User: Which surface does this minibinder cover on its target, a PD(D/E)XK endonuclease domain-containing protein from Bacillota?

Target: MDNNTISTGNCGEYFVAAELERRGYTVAIPMSNVEDFDILAINRKTHKQIAVQIKTNKTEKKFWMLKKRNEELVGENVYYVFVILNGLNNPEYHIVPSTIVSNSIKEQYIKWLEAPGKNGQQHNDSTIRKFYDIDDLYLDNWEALEK

Starting binder: MLEKIIKKTFKFLKLKKKDFEVVEKTENSVVFKHKKTGAKLVISPLAHIYIVTLEKDGEVTFYIFHNKDGKLKFELIARIKKGELKNQ

Co-folded model of the target and the binder:
Amino acid sequence: MDNNTISTGNCGEYFVAAELERRGYTVAIPMSNVEDFDILAINRKTHKQIAVQIKTNKTEKKFWMLKKRNEELVGENVYYVFVILNGLNNPEYHIVPSTIVSNSIKEQYIKWLEAPGKNGQQHNDSTIRKFYDIDDLYLDNWEALEK
Amino acid sequence: MLEKIIKKTFKFLKLKKKDFEVVEKTENSVVFKHKKTGAKLVISPLAHIYIVTLEKDGEVTFYIFHNKDGKLKFELIARIKKGELKNQ
Repeated sequence: MDNNTISTGNCGEYFVAAELERRGYTVAIPMSNVEDFDILAINRKTHKQIAVQIKTNKTEKKFWMLKKRNEELVGENVYYVFVILNGLNNPEYHIVPSTIVSNSIKEQYIKWLEAPGKNGQQHNDSTIRKFYDIDDLYLDNWEALEK
Repeated sequence: MLEKIIKKTFKFLKLKKKDFEVVEKTENSVVFKHKKTGAKLVISPLAHIYIVTLEKDGEVTFYIFHNKDGKLKFELIARIKKGELKNQ
């Protein structure tokens, strides 16, 4: 396991937890994963309970690696926060409902699978998925947590 | 399923349902408020499990109900103390 990858993920979790706390959520970071959720939270005013999966990149690339199982991890109160750390500057946050993530990675994967490979060959089946937000559609989309 | 989770929640937390009133309820979720203390108990689904949150005495406690090995299991996930505003 890559120690640098583990540290990046923990850093992203702390940043997202801090953002949620200041936005009126009471936040819990479970000691062990609960259905692959990194954060559980409740809005102190609305009492809406949410679960968040976090994927963190150090680089400025606007895509994040996911797996086939993420196609099925869908729920009304389930969200992703995709993070770009930006060194010691403020991170970027892309907040996306799980249904949108599921649909997006399914569509991207089919498109990739059906396209010719580097040498014109057919792609083999893979468990790897990617979520893209090149156009920043979900940048700072914190209001989605309340919809 | 929600009614089963409600019954088990009150049993596991040793709370009396008669002491609470329903503030909100949907097909899959419910918010209870203690009639005298104002304590809040929130139950809602999250994918294939239920999350239960109890806010009482300036503290928020998170629990889950999940199906493990064919049995419904209630687990304490976190207990979070919130600052009080009365001395600020």

Expert: Its strands lie across the target's strands and adjoining loops, where hydrophobic A28, V34, L40 and I42 sit beside polar T26, H47 and Q49. All structures and binding outcomes here are computed predictions, not measurements.

User: What does L46->F + F62->Y do to the binder?

Expert: It is predicted to weaken binding. In strand 3, F46 trades the leucine's contacts with target F37 and V78 for L40 and Q49. In strand 5, Y62 keeps target I42 but leaves T26, A28, L40 and A41, hydrogen bonding to H47 as the binder shifts. Neither mutation can be blamed alone, and the start remains the working design.

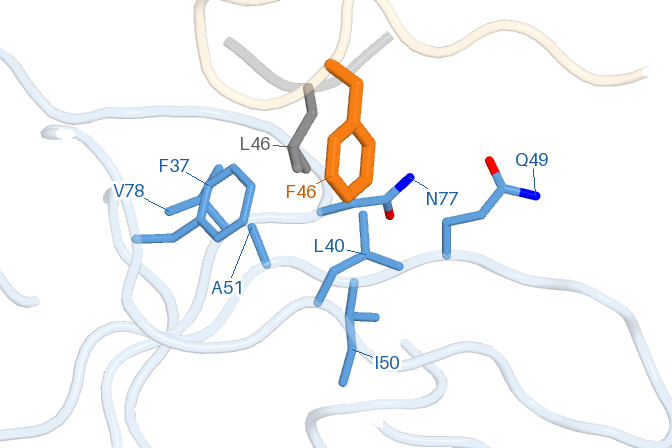
L46->F, with the old side chain gray, the new one orange, and target residues including F37, I50 and N77 blue. Each close-up shows one of several predicted models, with close polar atoms joined by dashes; the text goes by what most predictions agree on, which may be fewer bonds.

User: How about I64->V?

Expert: The mutation is predicted to be neutral. Valine preserves this strand 5 contact with target V34, so isoleucine's extra carbon seems dispensable. It is not carried forward.

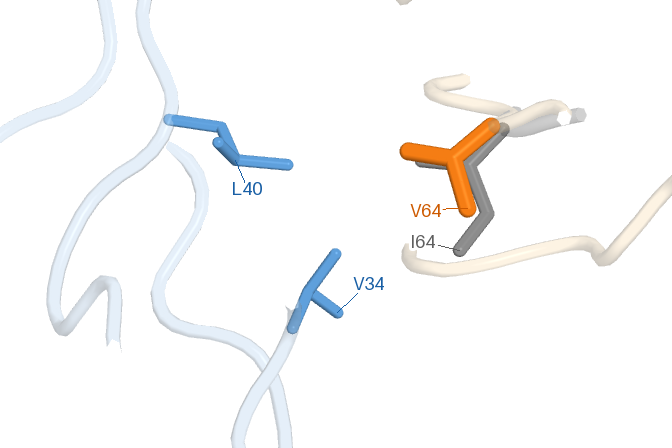
I64->V beside target V34 and L40.

User: And V42->I + I77->M?

Expert: Predicted affinity holds steady, and the pair is not kept. In strand 3, isoleucine meets target I42, H47 and Q49 just as valine does. In strand 6, methionine extends position 77 from target P30 to V34 and L40 as well, while binder T53 loses a backbone hydrogen bond to target Q49.

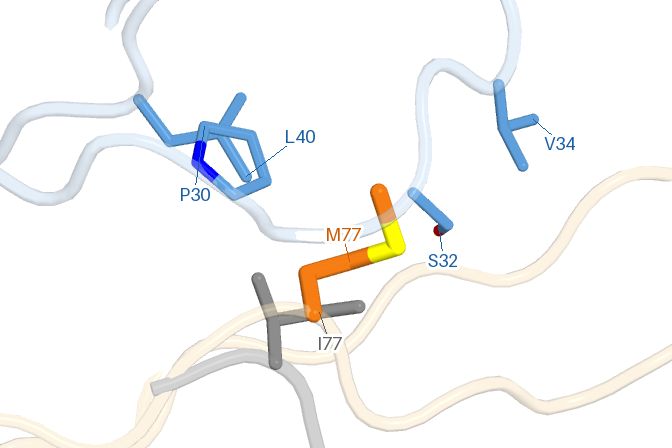
I77->M with target P30, S32, V34 and L40.

User: What happens with V42->L + V52->H?

Expert: It underperforms severely in silico, with no reliable placement of the binder. Beforehand, binder V42 rests against target I42, H47 and Q49, while V52 in strand 4 only grazes Q49. Replacing two strand-favoring valines might disturb the sheet, but there are no new contacts to judge by.

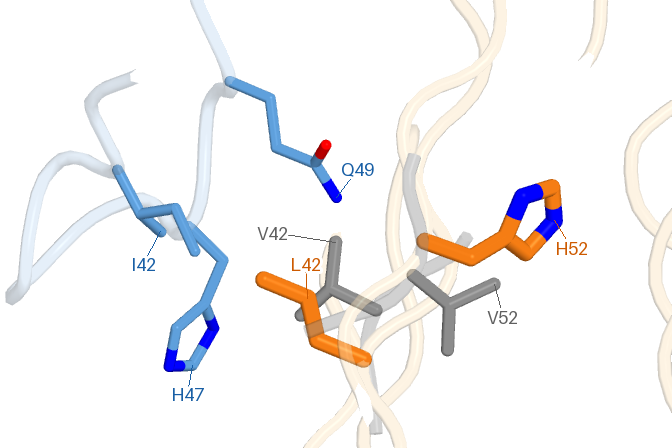
V42->L + V52->H near target I42, H47 and Q49.

User: What about S44->N + I64->M?

Expert: This pair is predicted to destabilize the complex greatly. In the working design, S44 in strand 3 hydrogen bonds to target Q49, and I64 touches target V34. Longer side chains may fit poorly, but the new arrangement is too uncertain to implicate either.

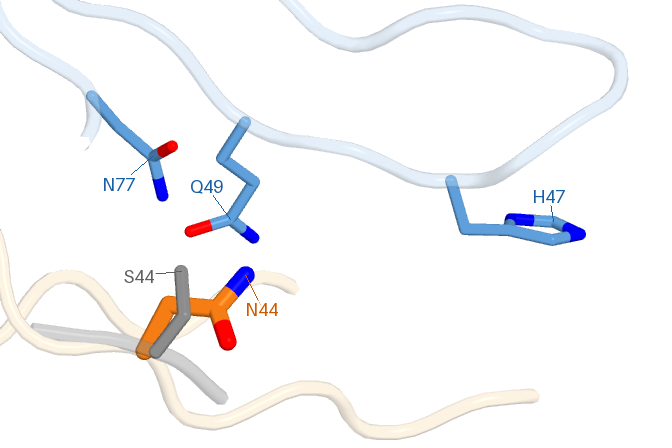
S44->N with target H47, Q49 and N77.

User: How does I80->Y fare?

Expert: Predicted affinity falls. This strand 6 position exchanges its contact with target T26 for one with A28, suggesting that the ring cannot sit where the compact isoleucine does.

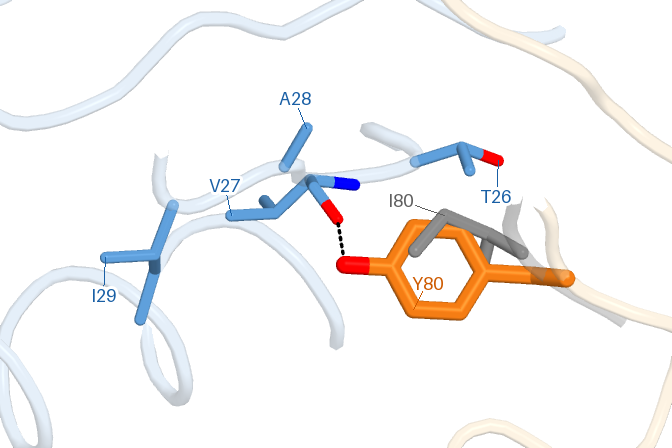
I80->Y beside target T26, V27, A28 and I29.

User: And I64->P?

Expert: It is predicted to be strongly deleterious. Proline hardly reaches target V34, and binder F62 loses target T26. Proline lacks a backbone amide hydrogen and suits strands poorly, so distortion of strand 5 is a likely cause, especially as valine is tolerated here.

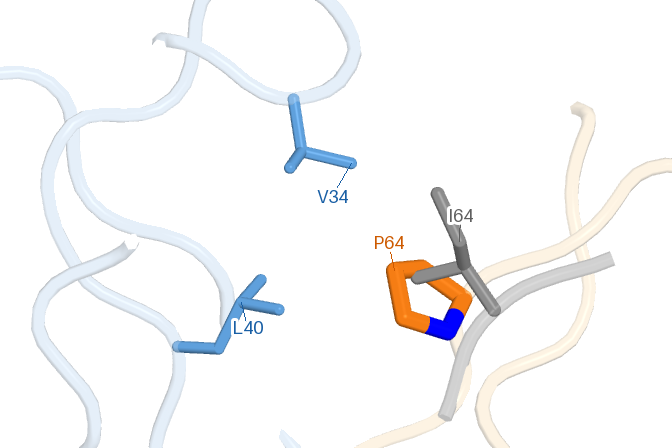
I64->P with target V34 and L40.

User: What comes of I51->D + F62->S?

Expert: Predicted affinity falls sharply, and no dependable bound arrangement emerges. Binder I51, in strand 4, normally lies against target L40 and Q49, while F62 spans target T26, A28, L40, A41 and I42. A carboxylate and a small hydroxyl group probably cover this largely nonpolar patch badly, though their effects cannot be separated.

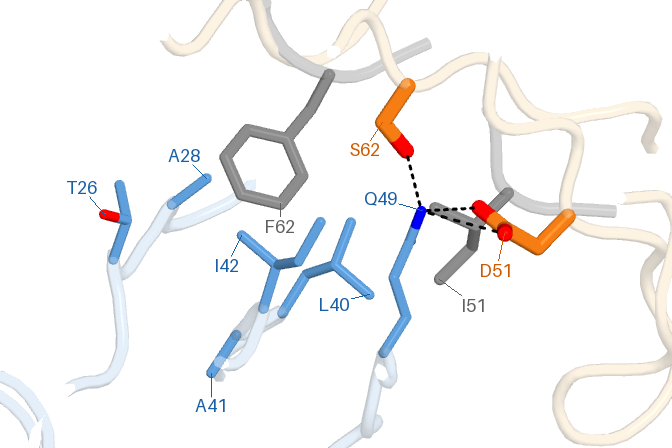
I51->D + F62->S with target residues including A28, L40, I42 and Q49.

User: What does S44->L do?

Expert: It underperforms the working design in silico. The hydrogen bond to target Q49 gives way to contact with N77, and the binder moves, picking up contacts at target F37 and L73 while losing others at I42, H47 and Q49. A small polar side chain seems to suit this spot better.

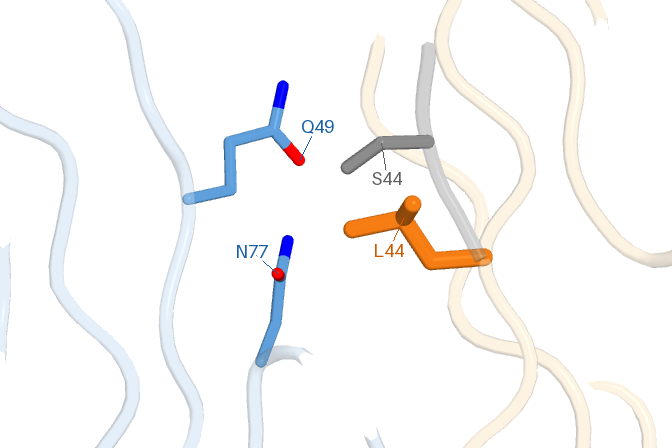
S44->L near target Q49 and N77.

User: And V42->R?

Expert: The mutation is predicted to destabilize the complex. Arginine gives up valine's contacts with target I42 and H47 and only brushes Q49. The binder shifts, and its K40 leaves target H47. A long, charged side chain apparently fits this site poorly.

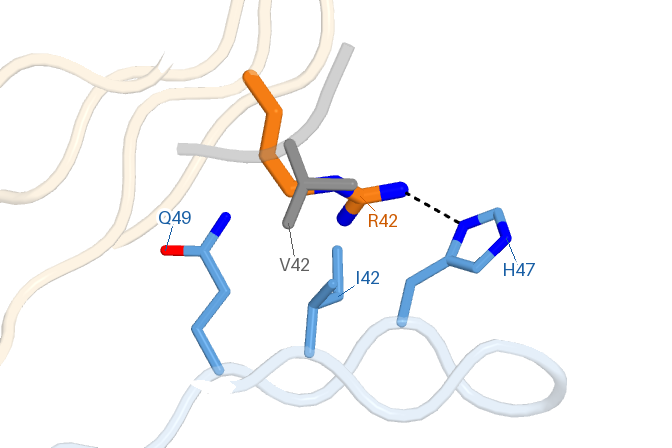
V42->R with target I42, H47 and Q49.

User: What about V31->L?

Expert: It is predicted to strengthen binding. In strand 2, valine has no consistent target contact, whereas leucine reaches target H47. Covering that ring plausibly outweighs binder L46 losing target V78. This variant becomes the working design.

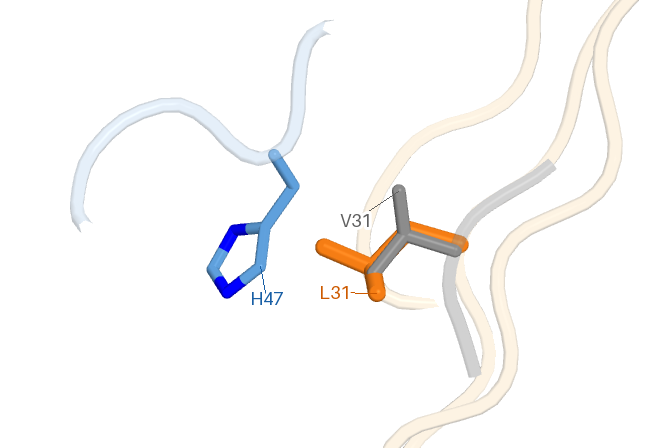
V31->L beside target H47.

User: How does P45->K fare?

Expert: Predicted affinity rises, and K45 joins L31 in the working design. Proline only skims target N77, and lysine finds no lasting partner, so the effect looks indirect. Backbone hydrogen bonds to target Q49 pass from binder I51 and T53 to V42 and S44. Removing proline may free strand 3 to align with the target's strand.

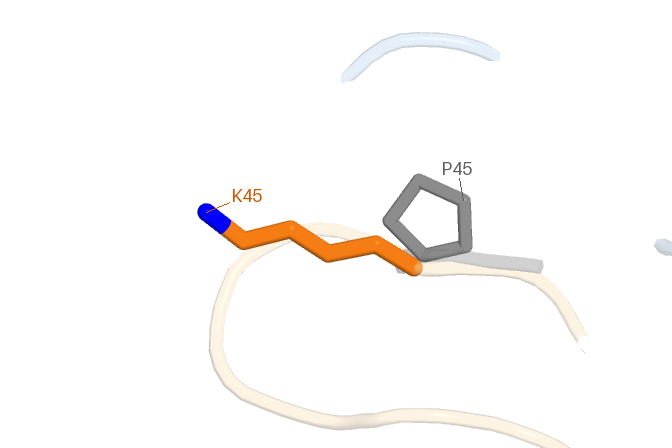
P45->K, with no target residue close enough to draw.

User: What happens with I77->V + I80->W?

Expert: The pair is predicted to be deleterious. Position 77 keeps target P30 but swaps V34 for L40. Position 80 keeps target T26, loses A28 and hydrogen bonds to the backbone of V27. That bond apparently fails to offset the altered packing, though this trial isolates neither mutation.

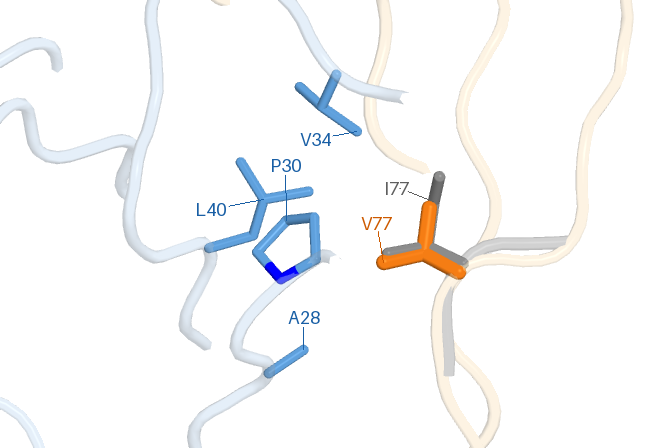
I77->V with target A28, P30, V34 and L40.

User: And I77->M alone?

Expert: It is predicted to weaken binding. Methionine retains target P30 and V34 and adds L40, but binder loop residue H48 loses its hydrogen bond to target D36, which may be the cost. The earlier neutral trial with methionine also included V42->I and lacked L31 and K45, so context may matter.

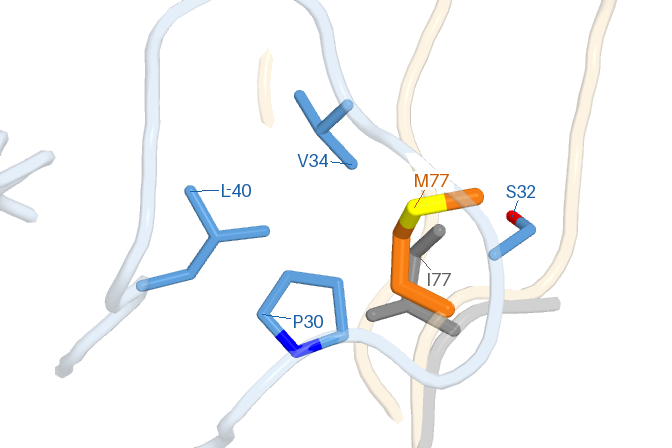
I77->M beside target P30, S32, V34 and L40.

User: What about K40->I + I51->L?

Expert: Together they are predicted to stabilize the complex, and both enter the working design. In strand 3, I40 stays against target H47 without lysine's hydrogen bond. Binder L51 keeps the contacts with target L40 and Q49, and binder H48 gains a hydrogen bond to the backbone of target E35. A better nonpolar fit is plausible, but the credit belongs to the pair.

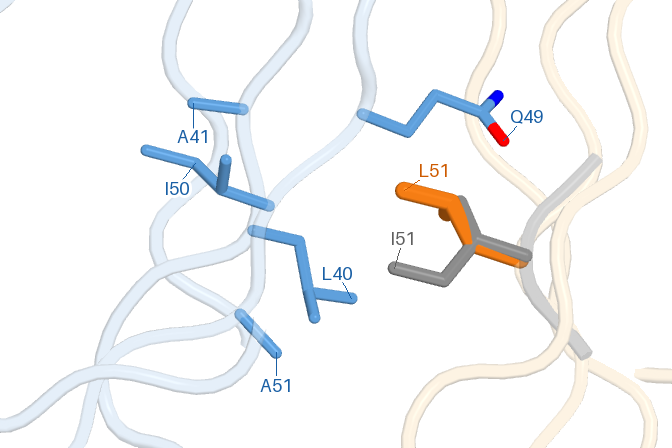
I51->L with target residues including L40 and Q49.

User: What does E55->S do?

Expert: Predicted affinity is essentially unchanged. Glutamate in strand 4 only grazes target H47, and serine makes no persistent contact, so the position seems peripheral. E55 stays.

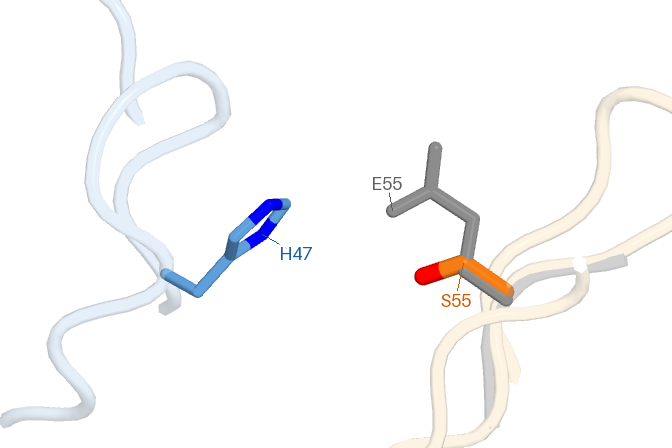
E55->S near target H47.

User: And I64->V + K82->I?

Expert: This pair is predicted to be neutral and is not adopted. V64 touches target V34 and L40 only lightly, while binder I49 and H66 move against V34, perhaps compensating. Loop position 82 exchanges a marginal contact with target R44 for an equally faint one with T26.

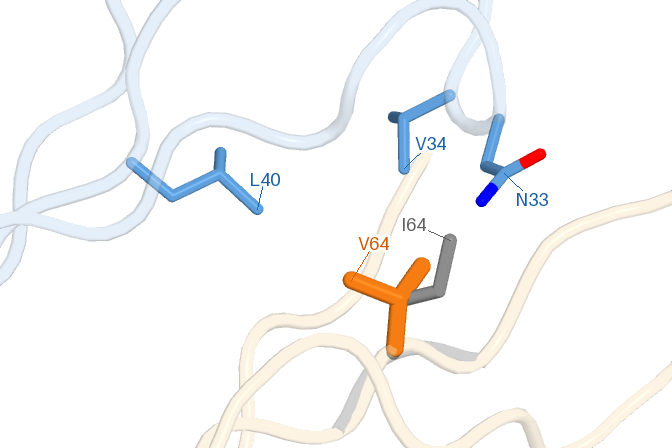
I64->V with target N33, V34 and L40.

User: How about I80->V?

Expert: It roughly matches the working design in silico. Both side chains rest on target T26, so a small branched residue appears sufficient. I80 is retained.

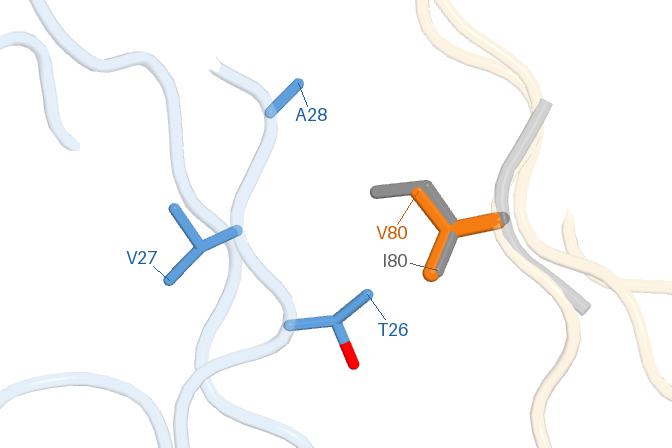
I80->V beside target T26, V27 and A28.

User: What comes of I77->F?

Expert: Predicted affinity falls. The ring keeps target P30 and reaches A28 and L40 but leaves V34, and binder H48 loses its bond to the backbone of target E35. As with methionine alone, the change may unsettle contacts along that target loop.

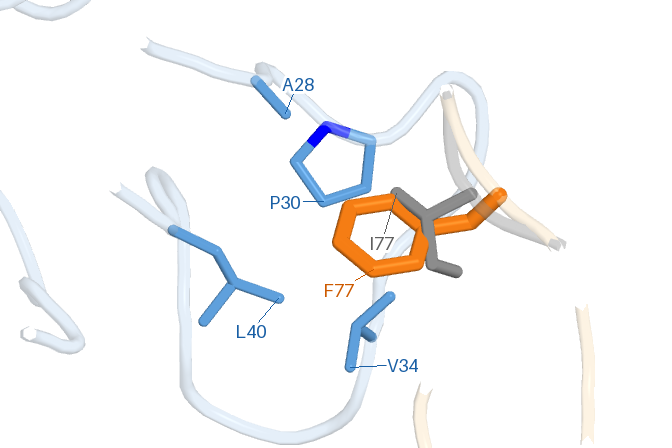
I77->F with target A28, P30, V34 and L40.

User: Which design ranks best overall?

Expert: The one carrying V31->L + K40->I + P45->K + I51->L. It far outperforms the start in silico, and its interface is predicted with confidence.

Its sequence: MLEKIIKKTFKFLKLKKKDFEVVEKTENSVLFKHKKTGAILVISKLAHIYLVTLEKDGEVTFYIFHNKDGKLKFELIARIKKGELKNQ

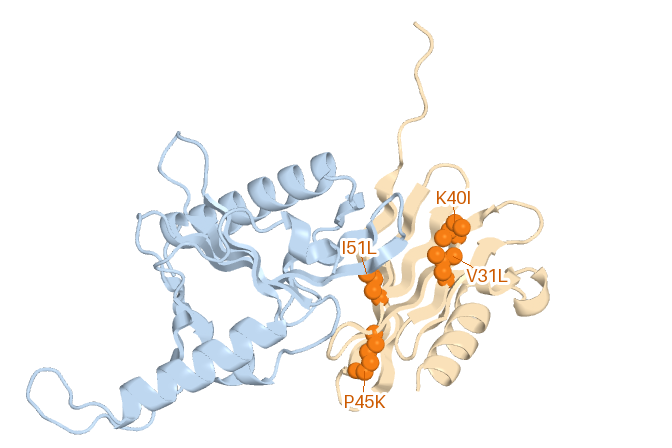
The whole final complex, with the target pale blue, the binder pale orange and side chains that differ from the start as orange spheres.

User: So what does this target want from a binder?

Expert: The predictions favor a mostly nonpolar sheet face with hydrogen bonds centered on target Q49, supplied through backbone bonds at binder V42 and S44 and by the small polar S44 and T53. Binder F62 and L51 cover the patch around target L40, aliphatic L31 and I40 meet target H47, and L46 lies on target I50, A51 and N77. Branched aliphatic residues suit the rest: isoleucine or valine at 64 and 80, against target V34 and T26 respectively, and isoleucine at 77, against target P30 and V34. Binder H48 adds a hydrogen bond to the target's loop at E35.

In the binder, the predictions disfavor proline at 45 or 64, arginine at 42, leucine at 44, methionine or phenylalanine at 77, and aromatic bulk at 80. Polar replacements at 51 and 62 also look best avoided, although that evidence comes only from paired mutations.